# A nanobody against a Zixibacteria Gcp-like protein

The target is a Gcp-like domain-containing protein from unclassified candidate division Zixibacteria.

Target sequence: MKVLGLDSSSSVLALGIIEDNQVRADVKVKLEGNLSEVLVDVFNQALKDLNLKVVDLQALAYSVGPGSFTGLRVGLSFVKGLSFSTGIPIVAVPTLDALASQVNLANTLVVPIIDAKKKLVYSALYTNQNGSIQKISEYMLLPLNKMVEKIPADALFILLEDENFRLTWNKLTDEKNILAKVIPLSPSGVAVAKLGLEKFRKQQVADLSNLEPLYISPVAFKTKKDA

Starting nanobody, numbered sequentially along its chain: QVQLQESGGGLVQAGGSLRLSCAASGSISDFIEIGWYRQAPGKLRELVAAINLDPLTGYADSVKGRFTISRDNAKNTVYLQMNSLKAEDTAVYYCNAIRIEDDDFYDYWGQGTQVTVSS

Co-folded model of the target and the binder:
Amino acid sequence: MKVLGLDSSSSVLALGIIEDNQVRADVKVKLEGNLSEVLVDVFNQALKDLNLKVVDLQALAYSVGPGSFTGLRVGLSFVKGLSFSTGIPIVAVPTLDALASQVNLANTLVVPIIDAKKKLVYSALYTNQNGSIQKISEYMLLPLNKMVEKIPADALFILLEDENFRLTWNKLTDEKNILAKVIPLSPSGVAVAKLGLEKFRKQQVADLSNLEPLYISPVAFKTKKDA
Amino acid sequence: QVQLQESGGGLVQAGGSLRLSCAASGSISDFIEIGWYRQAPGKLRELVAAINLDPLTGYADSVKGRFTISRDNAKNTVYLQMNSLKAEDTAVYYCNAIRIEDDDFYDYWGQGTQVTVSS
């Protein structure tokens, strides 16, 4: 079962292709404002290198954000176009889930952080249970300083790679004398594909007519009362 | 102090459409989020649609595909286009805007506009 994973939510375009548990392609490109051209070229080259056609894929896993509005709009239009023309289903993968899934540490609170401008961050809390990452909070949008104050110092923070944001993080943690374990990570198309495969096997595919980038509010949307 | 004024509510038949407007007395580019909430009789207030600075948009599951939020920064106005209205859409609709200053959230509310969907 071949699944393509795509993340266009940041300054790094990430594409992965997996076949069941095997990584077949893992591509990352630092973007300089030309996403539409780079995306098509990267996609075509990856298929060519593997001697695959689009119709050989069983699912298109897409990292739906949060992240860059332009990047999400372009990438989503691309995967929707592929799905419409081929019938291949899209699987929506939250970007924070894919970031957290790149780390497999038992008994560790994992806290991915995405810069949301105006000193705000997107985040959620995850644990690893039996080799599987599990989200244990809602998705959040909150001030960076409040996020850091909220979390135990022994948590592992994952910063989506961004030099300016890393400088802001360092300044805050120095000012507050906070000893936090931090790793910077890029998006991973392979991580998106792996989570997408899990969702695809559960028949959790996107409705093309309603598929939109993930929206996170300070006041979260709820589809039912707390579970 | 920014003030929010809703308009466009009223009575409409099921299947019909309404467009709500939320006019701000100041610049809406200062808000990190502007949204629409609704409260039906006997129910809690719920977020229906929101738009941020990017601008990304979000919707409650009950209105996806039928409602569209948009903004016009030049007019300092946010709109909610409501199509294919159902009886369960009957509620008071409130405009809400959120600003951040000094790491604290400040929110502003309109007075609300009634939407009534008849069968």

Every structure and outcome here is a computed prediction, not a measurement.

## CDR loops facing target N145, Y215 and L120

Round 1 changes D to W at position 103, in the binder's CDR3. The aspartate rests against target P143 and N145 and hydrogen-bonds to the latter. The takeaway for this replacement is that predicted binding deteriorates, so the starting design remains the incumbent, the best so far. Tryptophan touches target K119 and N145 without that hydrogen bond, and binder D54 loses its salt bridge to target K117. The added bulk apparently does not repay the lost polar contacts.

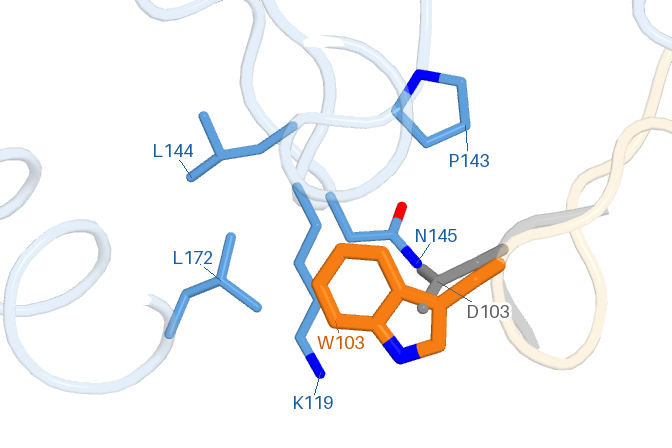
D to W at position 103 near target K119, P143 and N145, with the old side chain gray, the new one orange and target residues blue. In every panel, a dashed line is a polar contact in that particular model; the text goes by what most predictions agree on, which may be fewer bonds.

Round 2 changes N to L at position 52, in CDR2, where the asparagine lies against target Y215. The binder bearing this leucine is predicted to stick far worse than the incumbent. It has no reliable placement on the target, so its contacts cannot be read. Leucine is close to asparagine in size, which suggests that polarity or shape matters here.

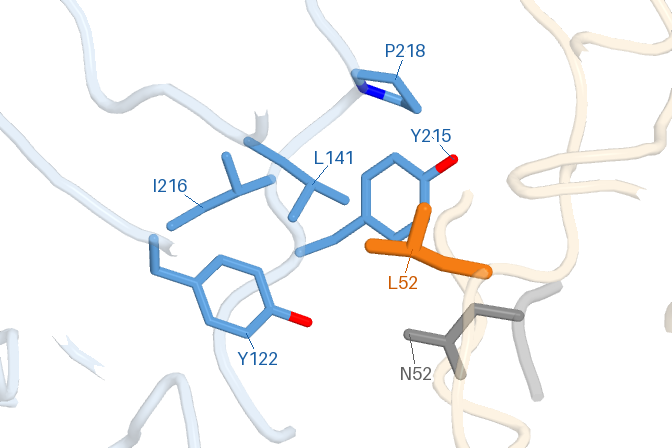
N to L at position 52, near target Y122, Y215 and P218.

Round 3 combines I to L at position 32, D to V at position 54 and D to V at position 103. Binder I32, in CDR1, touches target L120 and P218; D54 meets target F69 and K117; D103 bonds to target N145. The call for this trio is that predicted binding is sharply down. No trustworthy complex emerges. Removing two interacting carboxylates may hurt, but no single replacement can be blamed.

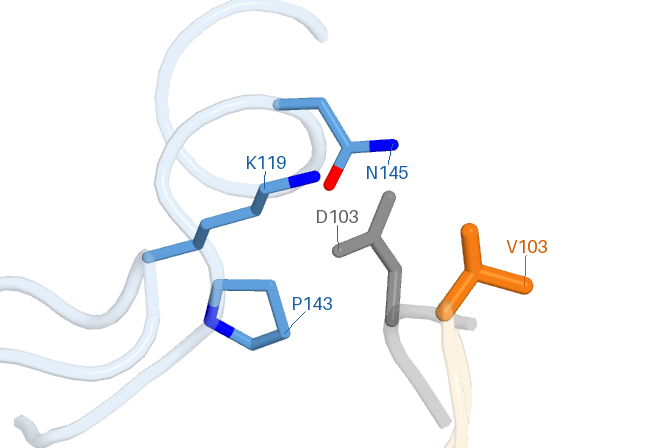
D to V at position 103, laid onto the earlier design's pose beside target K119, P143 and N145.

Round 4 changes I to L at position 100, a CDR3 residue that leans on target L120. This variant is expected to bind about as tightly as the incumbent and is not kept. Leucine preserves the contact, while binder F105 picks up target L141 and L142. Either hydrophobic isomer seems to serve.

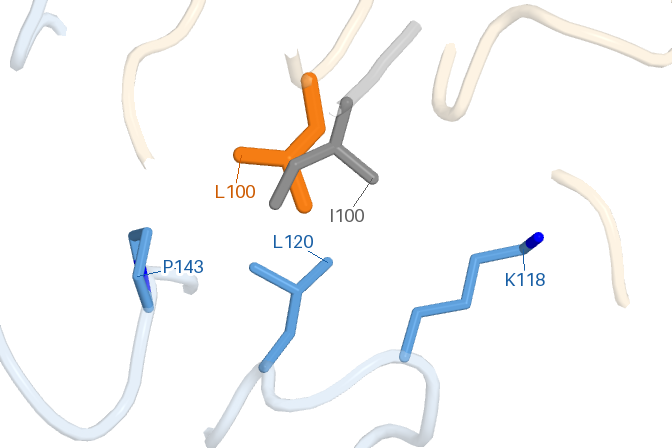
I to L at position 100, near target K118, L120 and P143.

## CDR1 and CDR2 around target Y215

Round 5 changes G to L at position 58, where CDR2 only grazes target Y215. Compared with the incumbent, this binder shows essentially no change in predicted affinity, and glycine stays. Leucine settles against the tyrosine, and CDR3 gains contacts with target L141, A220 and K222. However, binder A50 leaves target Y215, D54 loses its bridge to target K117, and D103 leaves target P143. Gains and losses plausibly cancel.

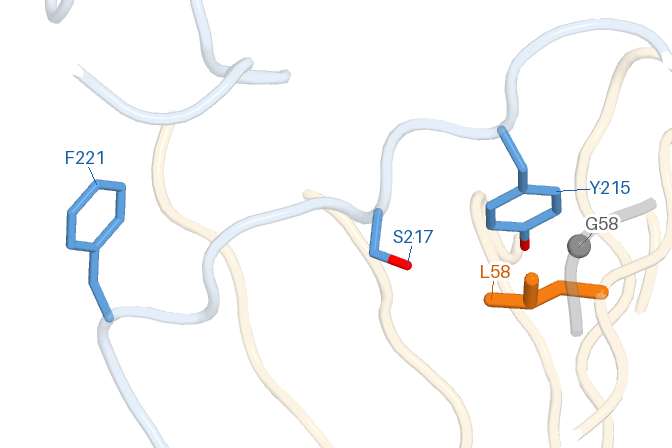
G to L at position 58, near target Y215, S217 and F221.

Round 6 pairs I to Y at position 32 with N to I at position 52. The original isoleucine touches target L120 and P218, and the asparagine touches target Y215. This variant's modelled engagement with the target fades greatly, leaving no dependable structure to inspect. The result echoes the hydrophobic replacement in round 2, although the larger ring at position 32 could also contribute.

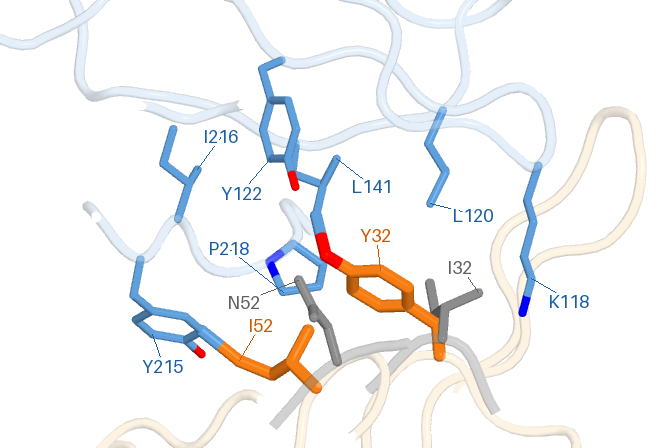
I to Y at position 32 and N to I at position 52, near target L120, Y215 and P218.

## The target's C-terminal stretch and its neighbours

Round 7 changes D to Q at position 107, a CDR3 residue with no lasting target contact. The takeaway is that predicted binding improves, and this variant becomes the incumbent. Glutamine lies against target F221, and its backbone hydrogen-bonds to the backbone of target K222. Binder E101 and D104 also form salt bridges with target K224 and K222, respectively. Since a backbone bond needs no particular side chain, glutamine probably helps by seating the loop alongside this stretch.

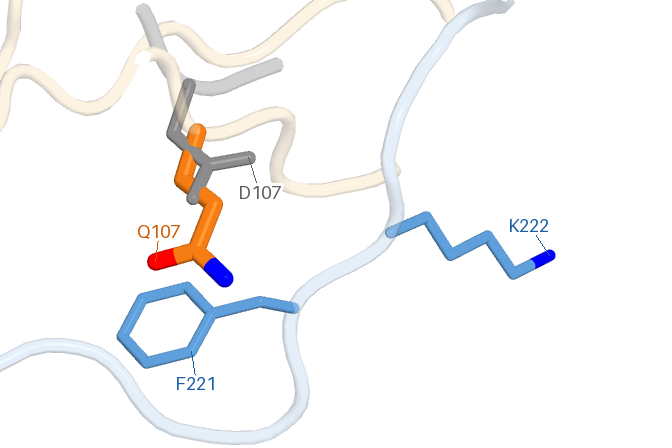
D to Q at position 107, beside target F221 and K222.

Round 8 combines E to I at position 33, N to A at position 52 and Y to V at position 106. Binder E33, in CDR1, hydrogen-bonds to target Y215 and S217; N52 touches target Y215; Y106, in CDR3, lies along target K222 and K224. The binder bearing all three is predicted to stick far worse than the incumbent, and its placement is uncertain. An isoleucine side chain cannot supply glutamate's hydrogen bonds, which is one possible cause among several.

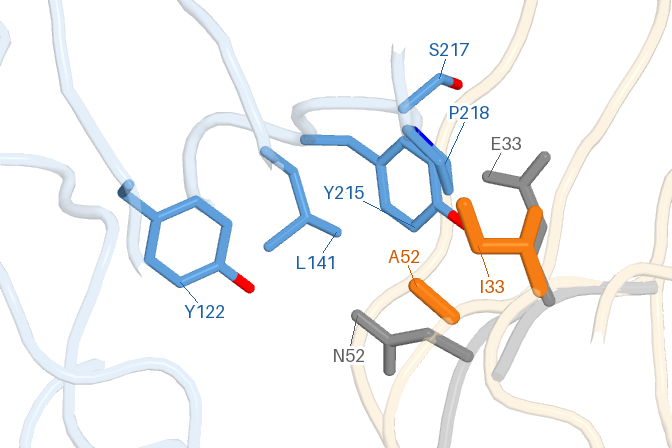
E to I at position 33 and N to A at position 52, laid onto the earlier design's pose near target Y215, S217 and P218.

Round 9 changes E to R at position 33, G to N at position 58 and Q to N at position 107. The glutamate bonds to target Y215 and S217, the glycine brushes that tyrosine, and the glutamine meets target F221 and K222. Here the call is that computed binding is far down, with no credible docking arrangement. Charge reversal at position 33 is a reasonable suspect, but its effect cannot be separated from the others.

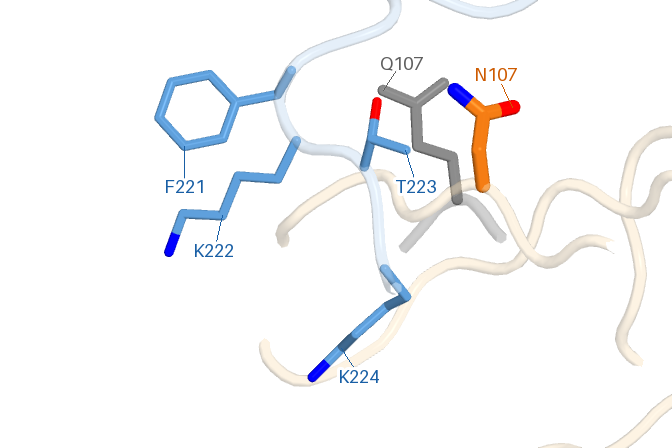
Q to N at position 107, near target F221, K222 and K224.

Round 10 combines D to L at position 54, D to E at position 103 and D to Y at position 104. In order, these aspartates touch target F69, bond to target N145, and form salt bridges with target K146 and K222. This variant is expected to bind much less tightly than the incumbent. Its structure is too uncertain to interpret, though losing negative charge beside the target's lysines could be costly.

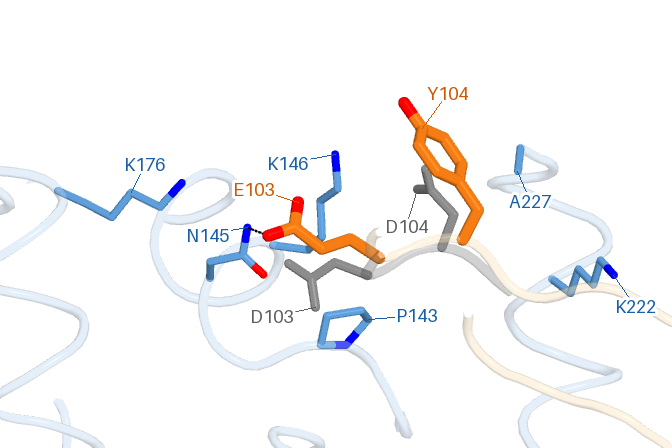
D to E at position 103 and D to Y at position 104, near target N145, K146 and K222.

Round 11 changes Y to V at position 106 alone, removing the ring that lies along target K222 and K224. Compared with the incumbent, predicted affinity is about unchanged, and tyrosine stays. Valine makes no persistent contact, binder E101 loses target K224, and binder D103 loses target N145. These interactions seem dispensable here, so the hydrogen bond may not fully explain round 1. The collapse in round 8 more likely involves position 33 or 52.

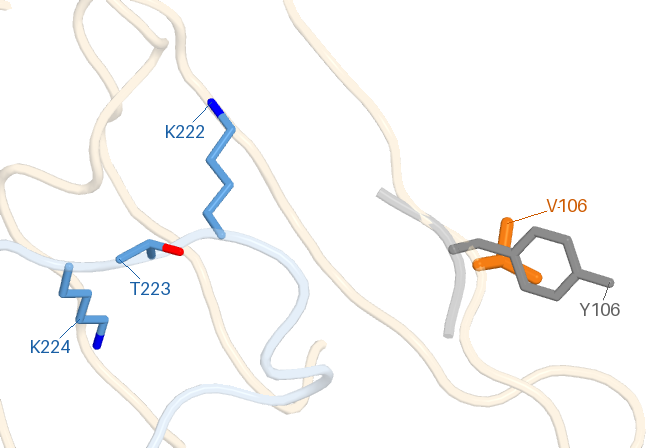
Y to V at position 106, beside target K222, T223 and K224.

## The target strands around A116 and L141

Round 12 combines L to Y at position 53, I to V at position 98 and D to E at position 104. Binder L53, in CDR2, touches target K118; I98, in CDR3, touches target P218 and F221; D104 pairs with target K146 and K222. Modelled engagement intensifies, and all three replacements pass into the new incumbent.

Tyrosine hydrogen-bonds to the backbone of target A116 and lies against that residue, K118 and L120. Valine retains only target P218, and glutamate only target K146. A ring tipped with a hydroxyl offers both surface and a hydrogen bond, making tyrosine an attractive explanation, but no variant isolates it.

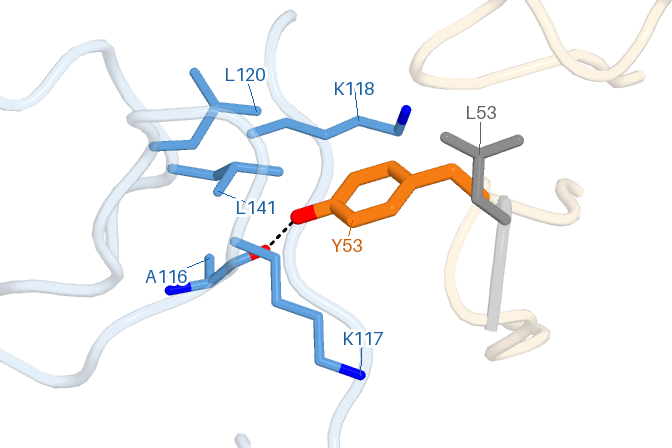
L to Y at position 53, near target A116, K118 and L120.

Round 13 changes E to K at position 33, A to L at position 50 and F to I at position 105. The glutamate bonds to target Y215 and S217, the CDR2 alanine touches that tyrosine, and the CDR3 phenylalanine covers target L120, L141, L142, P143 and P218. The takeaway is that predicted binding deteriorates severely, without a convincing bound structure. Charge reversal, crowding at position 50 and poorer coverage of the hydrophobic patch are all possible causes.

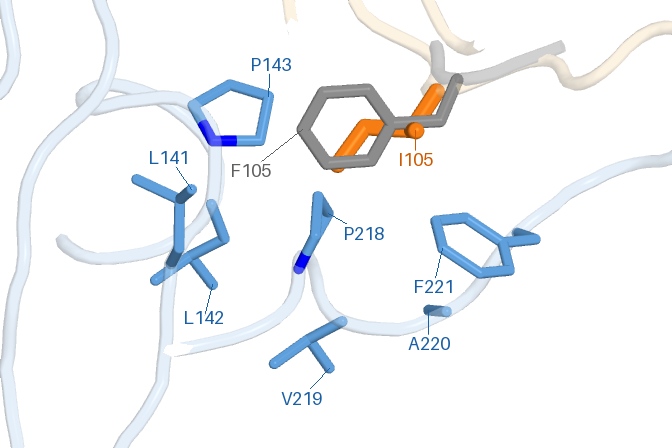
F to I at position 105, near target L141, L142, P143 and P218.

## CDR2 between target F69 and Y215

Round 14 pairs S to D at position 29 with L to G at position 56. The CDR1 serine has no regular target partner, while the CDR2 leucine touches target F69 and Y215. The binder bearing both is predicted to stick better than the incumbent and takes its place.

Binder D29 still has no partner, and G56 only skims the target. Their surroundings change more: binder D54 now touches target F69 and hydrogen-bonds to its backbone, and the backbone of binder P55 bonds to target R73. Glycine may let the loop settle differently, although the added charge at position 29 could also help.

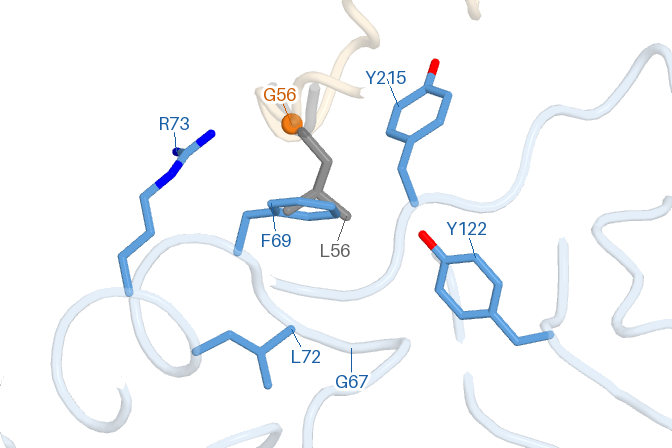
L to G at position 56, near target F69, R73 and Y215.

Round 15 pairs P to G at position 55 with G to L at position 58. The proline's backbone bonds to target R73, and the glycine grazes target Y215. The call is that predicted binding is down, so neither is kept. The binder shifts: leucine reaches the tyrosine and some contacts form elsewhere, but the bond to target R73 disappears, and binder A50, Y53 and D54 each lose packing. Because this leucine is neutral in round 5, losing proline's rigidity is the likelier cause, though the surrounding loop now differs.

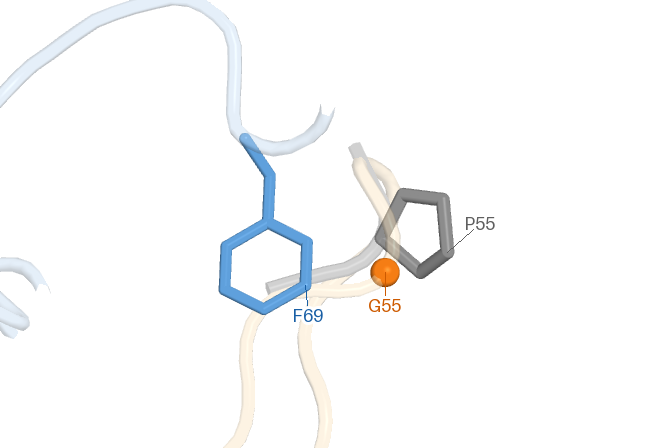
P to G at position 55, beside target F69.

Round 16 changes N to L at position 52 in the current incumbent, where asparagine still touches target Y215. This variant is expected to bind less tightly and is set aside. Leucine keeps that contact, but binder E33 loses its packing against the tyrosine, and binder D54 loses both its bond and its packing with target F69. Together with round 2, this suggests that asparagine helps position its neighbours.

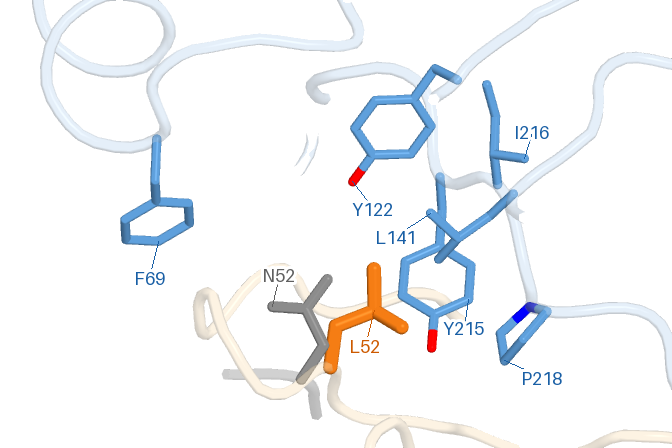
N to L at position 52, near target F69, Y122 and Y215.

## The whole interface

The best design is the one from round 14, with a confidently modelled interface and far better predicted binding than the start. It carries D29, Y53, G56, V98, E104 and Q107.

Final sequence: QVQLQESGGGLVQAGGSLRLSCAASGSIDDFIEIGWYRQAPGKLRELVAAINYDPGTGYADSVKGRFTISRDNAKNTVYLQMNSLKAEDTAVYYCNAVRIEDDEFYQYWGQGTQVTVSS

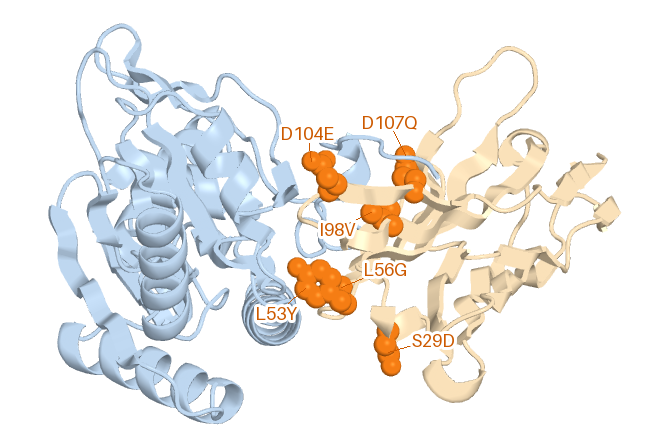
The final complex, with the target pale blue, the binder pale orange and side chains that differ from the start as orange spheres.

Around target Y215 and S217, the predictions favor a hydrogen-bonding glutamate at binder position 33, a small alanine at 50 and asparagine at 52. Only the asparagine is tested alone. The target's hydrophobic surface around L120, P143 and P218 suits binder I32, an aromatic F105, and either isoleucine or leucine at 100.

At the edges, they favor binder Q107 beside the target's C-terminal stretch, the only gain traced to a single replacement. They also favor binder Y53 by target A116, D103 by target N145, an acidic residue at 104 facing target K146, and the binder's D54, P55 and G56 turn by target F69 and R73.

They argue against leucine at binder position 52 and tryptophan at 103. With less certainty, because the replacements come in groups, they also discourage hydrophobic or positive side chains at 33, hydrophobic ones at 54, glycine at 55 and loss of the ring at 105.